Nanobody designs against a bacterial bleomycin resistance protein

Target sequence: MEFNRLTPELQVSNIAQSKLFYVKQLGFTVEFEREEDRFILISYEGSQLMLEEDHPEAWITEAPVFPRGRGINFQIEVNSLSSIIAKIKEYCITYFREPKEQWYRINNKEEGVKELLIQDPDGYLLRFQEYLGERDYTGLI

Starting nanobody, numbered sequentially rather than by an antibody scheme: QVQLQESGGGLVQPGGSLRLSCAASGTTISKYTMGWYRQAPGKERELVASIFGTGNTVYAESVEGRFTISRDNVKNTLYLQMNSLKPEDTAMYYCRDNNSRSWGQGTQVTVSS

Modelled complex:
């Protein structure tokens, strides 16, 4: 099993709660787990997260406060946002931000994305994004 | 200081229903993930259901479709509606506030003929 060159590790308050959310509800895959460490590596279409339940020897800077991960969001590029939207509807998950299409300038073109945001059980902000392609920039430059 | 008090347990026949309550003080149950757990004799404590601060809920596979977690923010009280009870649901039931990591004293549920 090979980790991505960047693999975030999230401290979670209860690994069973997180596993139900990510795996059962959203459709993430468990790549492996170490039950004795209350640890799992999960993935979705190549994006990877490690989840570890709180414990006294965890590598944390301060005791976590809800919502966790303040100032961070995890962008997770997906092949189709429709699959995530369907799961959100099925399980009645509350949006932090509803699906929205957005185009932004990169040099002389625009790139389009559709994205939505939800929070996991500990408040970590997940940003699911589908790439929509490029189009010519129609502004003055 | 967080205090959690469970109630509503009892003896019930298979197929019956019970509603558990968890009265909370010193915490705001609408802000944080709250959960119901259970422990049968000789077994480890296991998650039954959770309700997140966002309102999202998760259920253990063994209870999905039969149990419903909910909360009353005015009374600061967490509930577990248990329908279609089975003998394997027999356990001590605990509520938990994930933020403070506090547990209640538990309420016994016994399902038997």
């Amino acid at each position: 099993m090979e980790f991505n060159r960047l693999t975030p590790e999230l401290q979670v308050s209860n690994i069973a709660q997180s596993k139900l959310f990510y795996v059962k509800q959203l459709g993430f895959t468990v790549e492996f787990e170490r039950e004795e460490d209350r640890f799992i590596l999960i993935s979705y279409e190549g994006s990877q997260l490690m989840l570890e339940e709180d414990h006294p020897e965890a590598w944390i800077t301060e005791a976590p406060v809800f919502p966790r991960g303040r100032g961070i969001n995890f962008q997770i590029e997906v092949n189709s946002l429709s699959s995530i939207i369907a799961k959100i509807k099925e399980y009645c998950i509350t949006y932090f931000r509803e699906p929205k299409e957005q185009w932004y300038r990169i040099n002389n073109k625009e790139e389009g994305v559709k994205e939505l945001l939800i929070q996991d059980p500990d408040g970590y902000l997940l940003r699911f994004q589908e790439y929509l392609g490029e189009r010519d920039y129609t502004g003055l430059i | 200081q967080v205090q959690l008090q469970e109630s509503g347990g009892g003896l019930v026949q298979p197929g019956g229903s019970l509603r558990l309550s968890c009265a909370a003080s010193g915490t705001t149950i609408s802000k944080y993930t709250m959960g119901w757990y259970r422990q049968a004799p000789g077994k480890e404590r296991e998650l039954v259901a959770s309700i997140f601060g966002t309102g999202n809920t998760v259920y253990a596979e063994s209870v999905e479709g039969r149990f419903t977690i909910s909360r009353d923010n005015v009374k600061n009280t967490l509930y577990l509606q248990m329908n279609s009870l089975k003998p394997e649901d027999t356990a001590m039931y605990y509520c938990r506030d994930n933020n403070s990591r506090s547990w209640g004293q538990g309420t016994q549920v016994t399902v038997s003929s």

All structures and binding effects described here come from computational predictions of the complex, not from measurements.

Design 1. The nanobody receives Y59W in CDR2 and N99D in CDR3. Y59 only grazes target L20 and K24, and N99 grazes target F66. Predicted binding is much stronger, and this design becomes the current lead. W59 rests against target Y91, while D99 hydrogen-bonds to the backbone of F66. Both replace marginal contacts with definite ones, but this comparison cannot divide the credit.

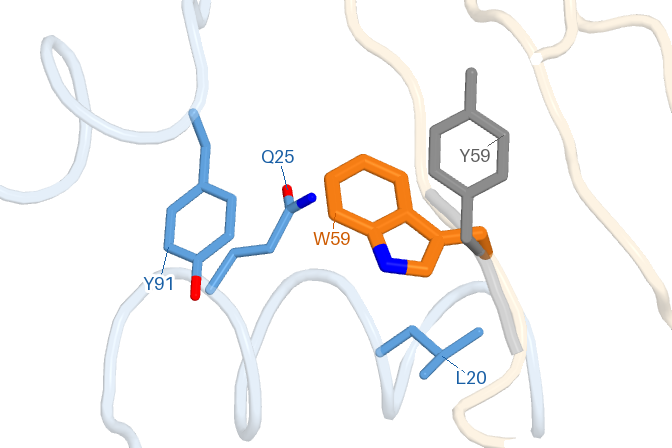
Y59W beside target L20, Q25 and Y91, with the old side chain in gray, the new one in orange and target residues in blue. Throughout, dashed lines are the polar contacts of just the one model drawn; the text goes by what most predictions agree on, which may be fewer bonds.

Design 2. D99N restores the original CDR3 residue in place of the aspartate that bonds to the target's F66 backbone. Predicted binding is weaker. N99 again makes little contact with F66. Because the two side chains are nearly the same size, the carboxylate itself probably matters, and it seems to account for at least part of the first gain.

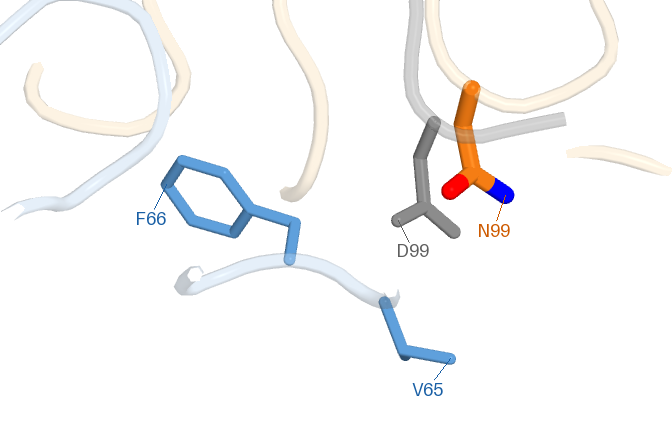
D99N beside target V65 and F66.

Design 3. F52V and T54L change CDR2 together. F52 lies against target Q17, F21, D120 and P121, and the backbone of T54 hydrogen-bonds to target T94. The pair gives much weaker predicted binding, with no reliable placement of the nanobody. Removing a ring that touches both a helix and a loop of the target is a plausible cause, although T54L may also contribute.

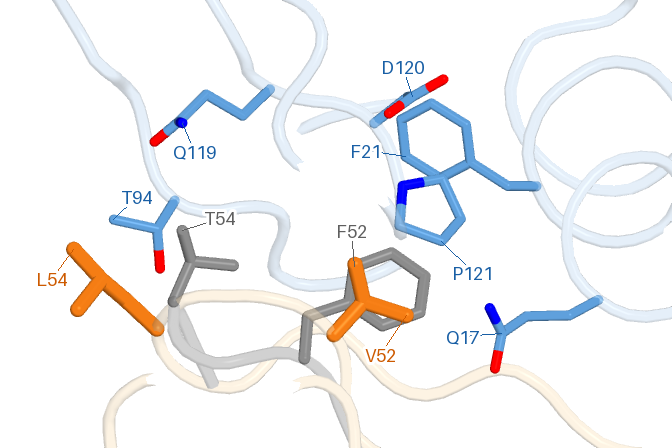
F52V and T54L laid onto the earlier pose, near target Q17, F21, T94, D120 and P121.

Design 4. R101A shortens a CDR3 arginine that forms a salt bridge with target D54 but also sits near the like charge of target R68. Binding is predicted to be weaker. A101 keeps no consistent contact with the target, suggesting that the arginine's reach and polar interactions outweigh any repulsion.

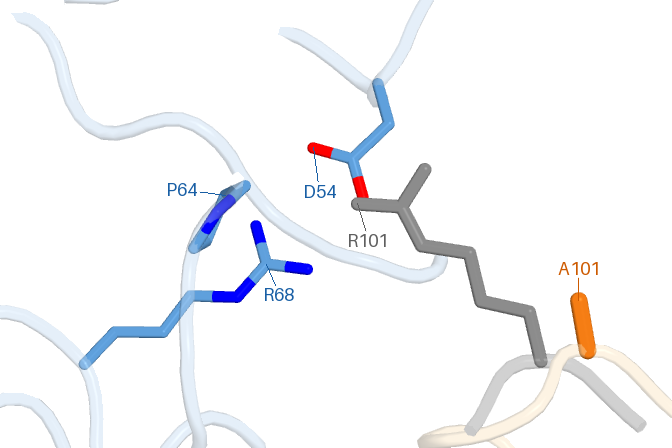
R101A with target D54, P64 and R68.

Design 5. D99Y puts an aromatic ring at the CDR3 position that bonds to the target's F66 backbone. The result is weaker predicted binding. Y99 touches target S13 and F66 and hydrogen-bonds to target D122, but the backbone bond is gone. As with asparagine, a neutral side chain appears to be a poor substitute for the carboxylate, even when it adds contacts.

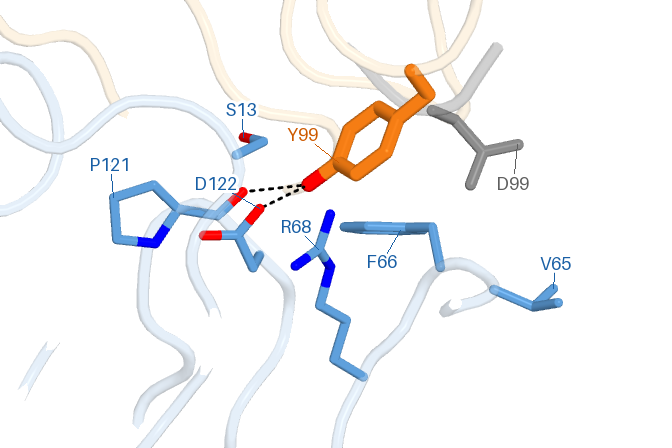
D99Y among target S13, F66, R68 and D122.

Design 6. G53F adds a side chain to a CDR2 glycine that has no lasting contact with the target. Predicted binding is stronger, and the edit joins W59 and D99 in the current lead. F53 settles against target F66, Q119 and G123, and nanobody N98 gains contact with F66 and a hydrogen bond to target D122. The ring likely covers unused surface, more than offsetting contacts lost by nanobody N56 and V58.

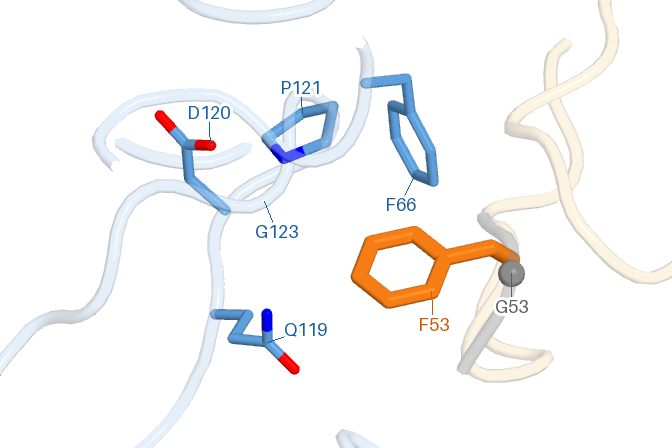
G53F with target F66, Q119 and G123.

Design 7. S50E in CDR2 is combined with N98Y in CDR3. S50 hydrogen-bonds to target Q17, while N98 touches target F66 and bonds to D122 and the P121 backbone. Predicted binding is much weaker, and the model finds no dependable arrangement of the complex. Both edits enlarge small polar residues, so either could crowd out the existing hydrogen bonds.

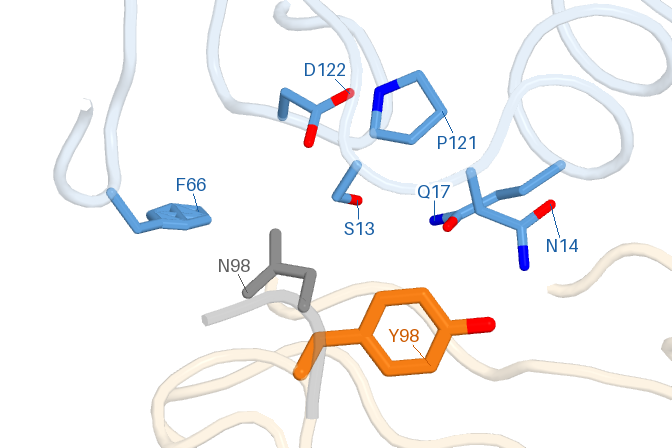
N98Y near target S13, Q17, F66, P121 and D122.

Design 8. N56F replaces a CDR2 asparagine that leans on target I93. This edit makes predicted binding much weaker and leaves the nanobody's position uncertain. A nonpolar neighbor might seem to invite phenylalanine, but the ring is probably too bulky here. It also cannot make the hydrogen bonds that N56 forms in earlier designs.

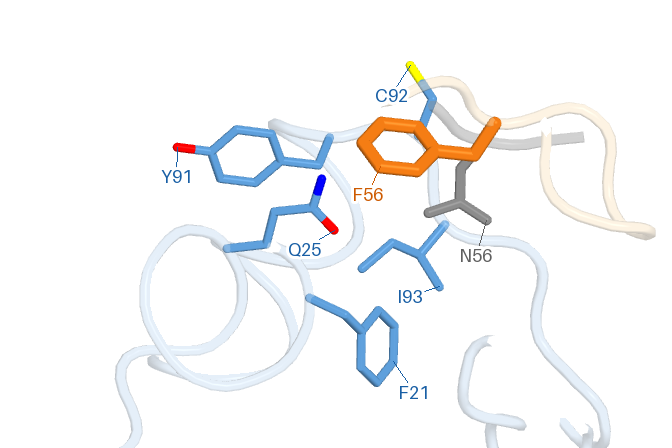
N56F near target F21, Q25, Y91 and I93.

Design 9. K31M in CDR1 is paired with D99Y in CDR3. In the current lead, K31 only brushes target F66, and D99 brushes target P64 and F66. Predicted binding is weaker. M31 remains peripheral, and Y99 lies against F66, while nanobody N98 loses its F66 contact and its bond to target D122. This agrees with the earlier D99Y result, although the effect of K31M is not separated.

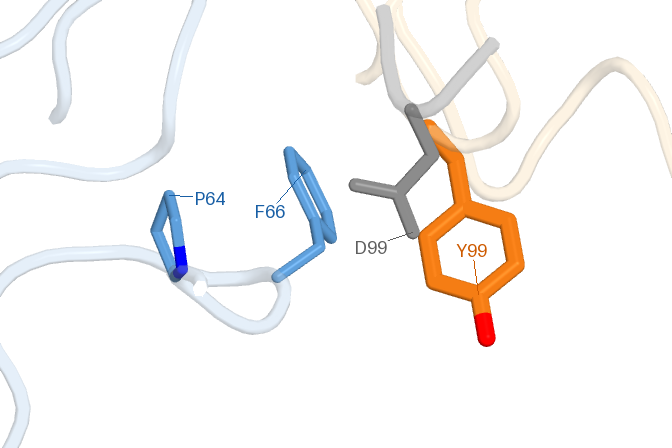
D99Y beside target P64 and F66.

Design 10. V58I adds one carbon to a CDR2 valine that rests on L20 in a target helix. The change yields weaker predicted binding. I58 reaches target Q17 and Q25 as well as L20, so the loss is not explained by missing contacts. The site may simply fit valine too closely to take a larger residue.

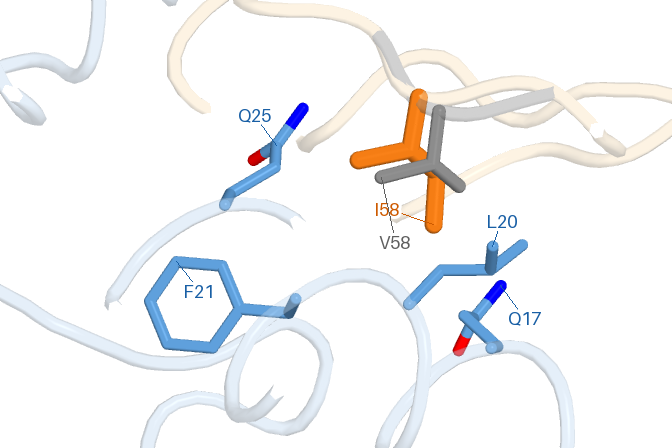
V58I with target Q17, L20, F21 and Q25.

Design 11. F53Q and N98D alter CDR2 and CDR3. F53 covers target F66, Q119 and G123, and N98 contacts F66, D122 and the P121 backbone. Together they make predicted binding weaker. Q53 retains only F66, D98 bonds to target Q17 instead, and nanobody Y32, T33 and E44 lose contacts, though T54 and N56 gain some. Loss of the ring or a negative charge near target D122 could each be responsible.

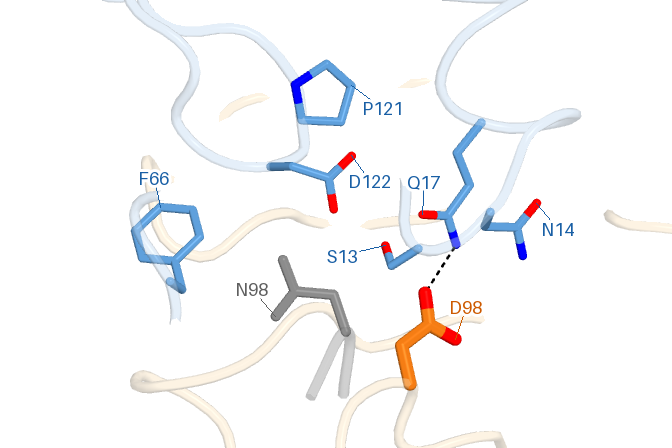
N98D among target Q17, F66, P121 and D122.

Design 12. N98R alone replaces the CDR3 asparagine that touches target F66 and bonds to P121 and D122. Predicted binding is much weaker, and no trustworthy binding orientation emerges. Arginine could in principle pair with D122, but this position seems to need a short, neutral side chain that can both donate and accept hydrogen bonds.

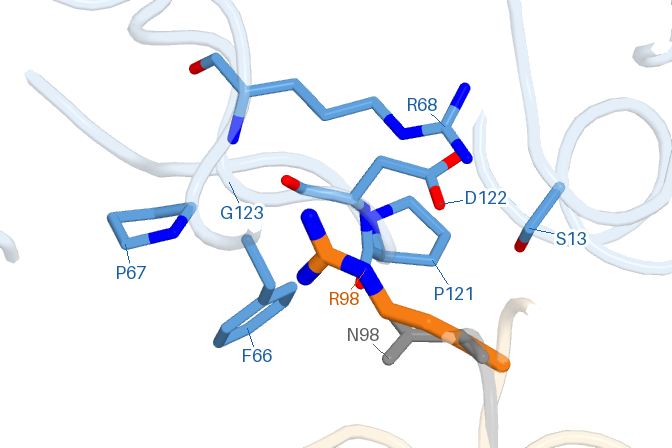
N98R laid onto the earlier pose, near target F66, R68, P121 and D122.

Design 13. F53V and N56Y both fall in CDR2, where F53 contacts target F66, Q119 and G123, and N56 contacts target I93. The combination has much weaker predicted binding, and the complex cannot be modelled with confidence. N56Y resembles N56F, so a ring at position 56 may be enough to explain this. The separate cost of F53V is unknown.

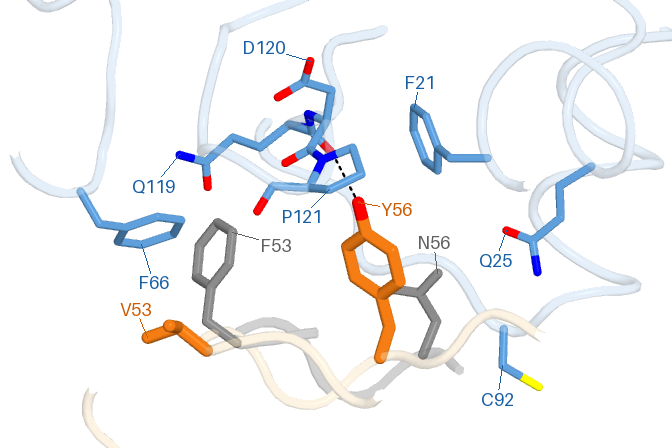
N56Y and F53V near target F21, Q25, F66, Q119 and P121.

Design 14. F52W enlarges the CDR2 ring that lies against target F21 and P121. Binding is predicted to be much weaker. W52 keeps both contacts and adds target D120, but nanobody S50 sits less closely on target Q17, and N98 loses target F66 and D122. The larger ring may displace its neighbors, which, alongside the design containing F52V, suggests a site sized for phenylalanine.

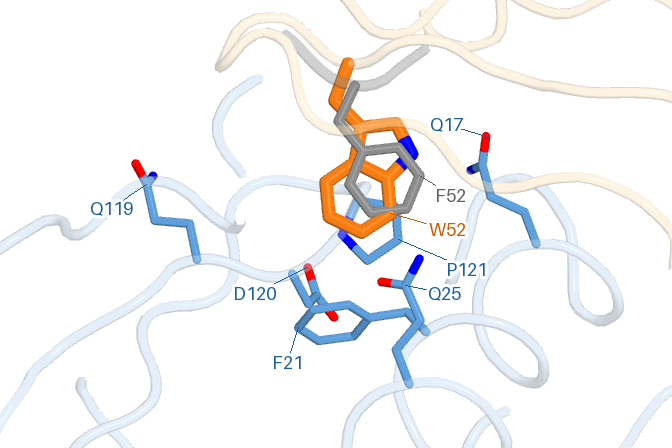
F52W among target Q17, F21, D120 and P121.

Design 15. V58W places tryptophan at the CDR2 position resting on target L20. Much weaker predicted binding follows, with no well-defined docking of the nanobody. The loss exceeds that from isoleucine, consistent with limited room against the target helix.

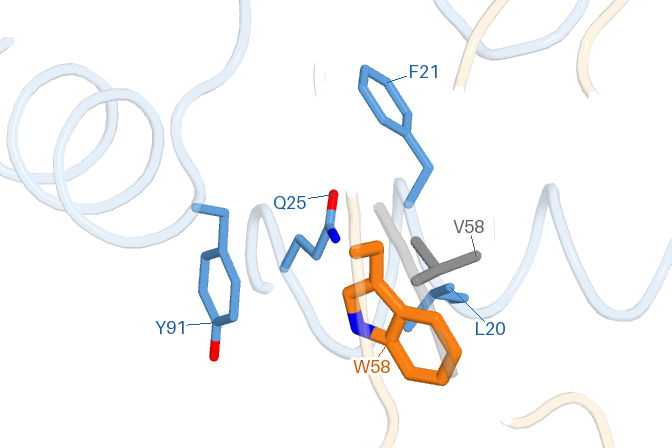
V58W near target L20, F21, Q25 and Y91.

Design 16. T57I changes a CDR2 residue that hydrogen-bonds to target Q25 through its backbone. Predicted binding is stronger, and this design becomes the current lead. I57 keeps that bond and makes no contact through its side chain. Nearby, nanobody T54 gains a backbone-to-backbone bond with target T94, and N56 bonds to Q25 and touches target Y91. The benefit is probably indirect, through the way CDR2 is positioned.

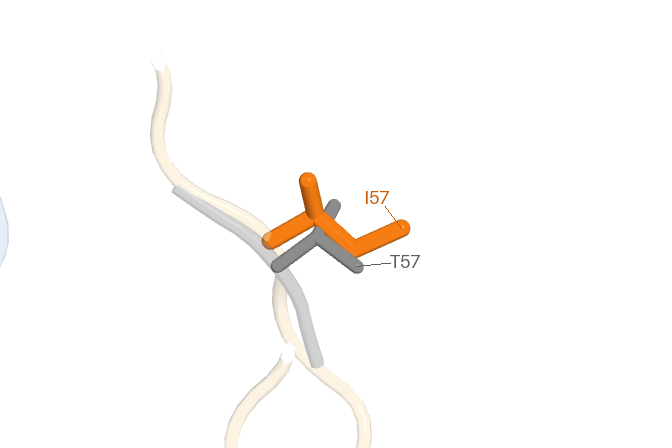
T57I, with no target residue close enough to be drawn.

Design 17. S50R replaces the CDR2 serine that hydrogen-bonds to target Q17. Predicted binding is much weaker, and the binding mode is left unresolved. The design containing S50E fared similarly, which suggests that a long side chain of either charge does not fit here.

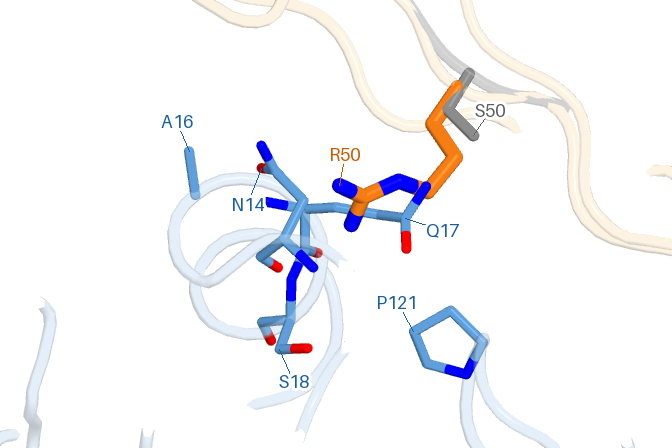
S50R laid onto the earlier pose, near target N14, A16, Q17 and P121.

Design 18. V58T swaps a methyl group for a hydroxyl on the CDR2 valine, which now touches target L20 and Q25. This gives much weaker predicted binding. T58 touches the same residues, so the contacts alone do not explain the loss. Burying a polar group against L20 is a likely cost, implying that this position needs nonpolar character as well as small size.

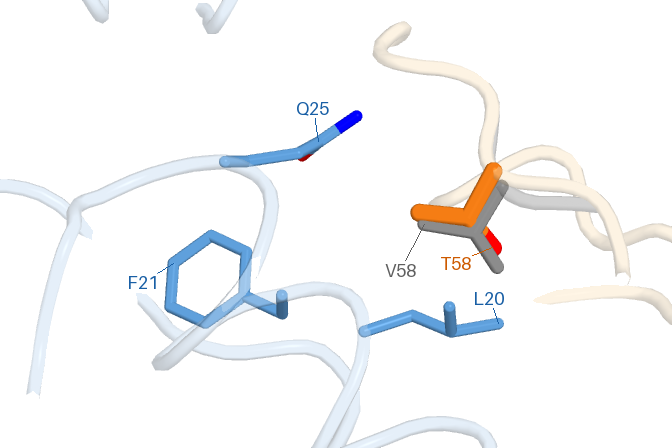
V58T with target L20, F21 and Q25.

The best design overall is design 16, which carries G53F, T57I, Y59W and N99D. Its predicted binding is much stronger than that of the starting nanobody, and its interface is modelled with confidence.

Final sequence: QVQLQESGGGLVQPGGSLRLSCAASGTTISKYTMGWYRQAPGKERELVASIFFTGNIVWAESVEGRFTISRDNVKNTLYLQMNSLKPEDTAMYYCRDNDSRSWGQGTQVTVSS

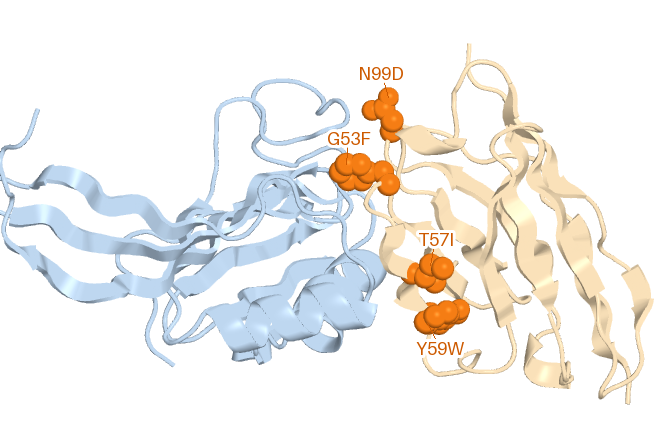
The final complex, with the target in pale blue, the nanobody in pale orange and side chains that differ from the start as orange spheres.

The predictions favor a binder that spans the target helix bearing Q17, L20, F21 and Q25 and the loops bearing F66 and P121. CDR2 carries much of this interface. It does best with phenylalanine at 52 against target F21 and P121, another phenylalanine at 53 against F66, Q119 and G123, and a small nonpolar valine at 58 against L20. Compact polar residues suit positions 50 and 56, where serine bonds to target Q17 and asparagine to Q25. Isoleucine at 57 appears to help indirectly. Tryptophan at 59 is retained, but its own contribution is unestablished, and its contact with target Y91 is not evident in the final model.

In CDR3, the predictions favor asparagine at 98 for bonds to target Q17, P121 and D122, aspartate at 99 for the F66 backbone, and arginine at 101, which finally bonds to the backbone of target P64. They disfavor long charged residues at nanobody positions 50 and 98, tryptophan at 52, rings at 56, larger or polar residues at 58, and loss of the charge at 99 or 101. Added bulk is favored at the previously empty position 53, whereas enlarging residues that already fit tends to weaken predicted binding, even when it adds contacts.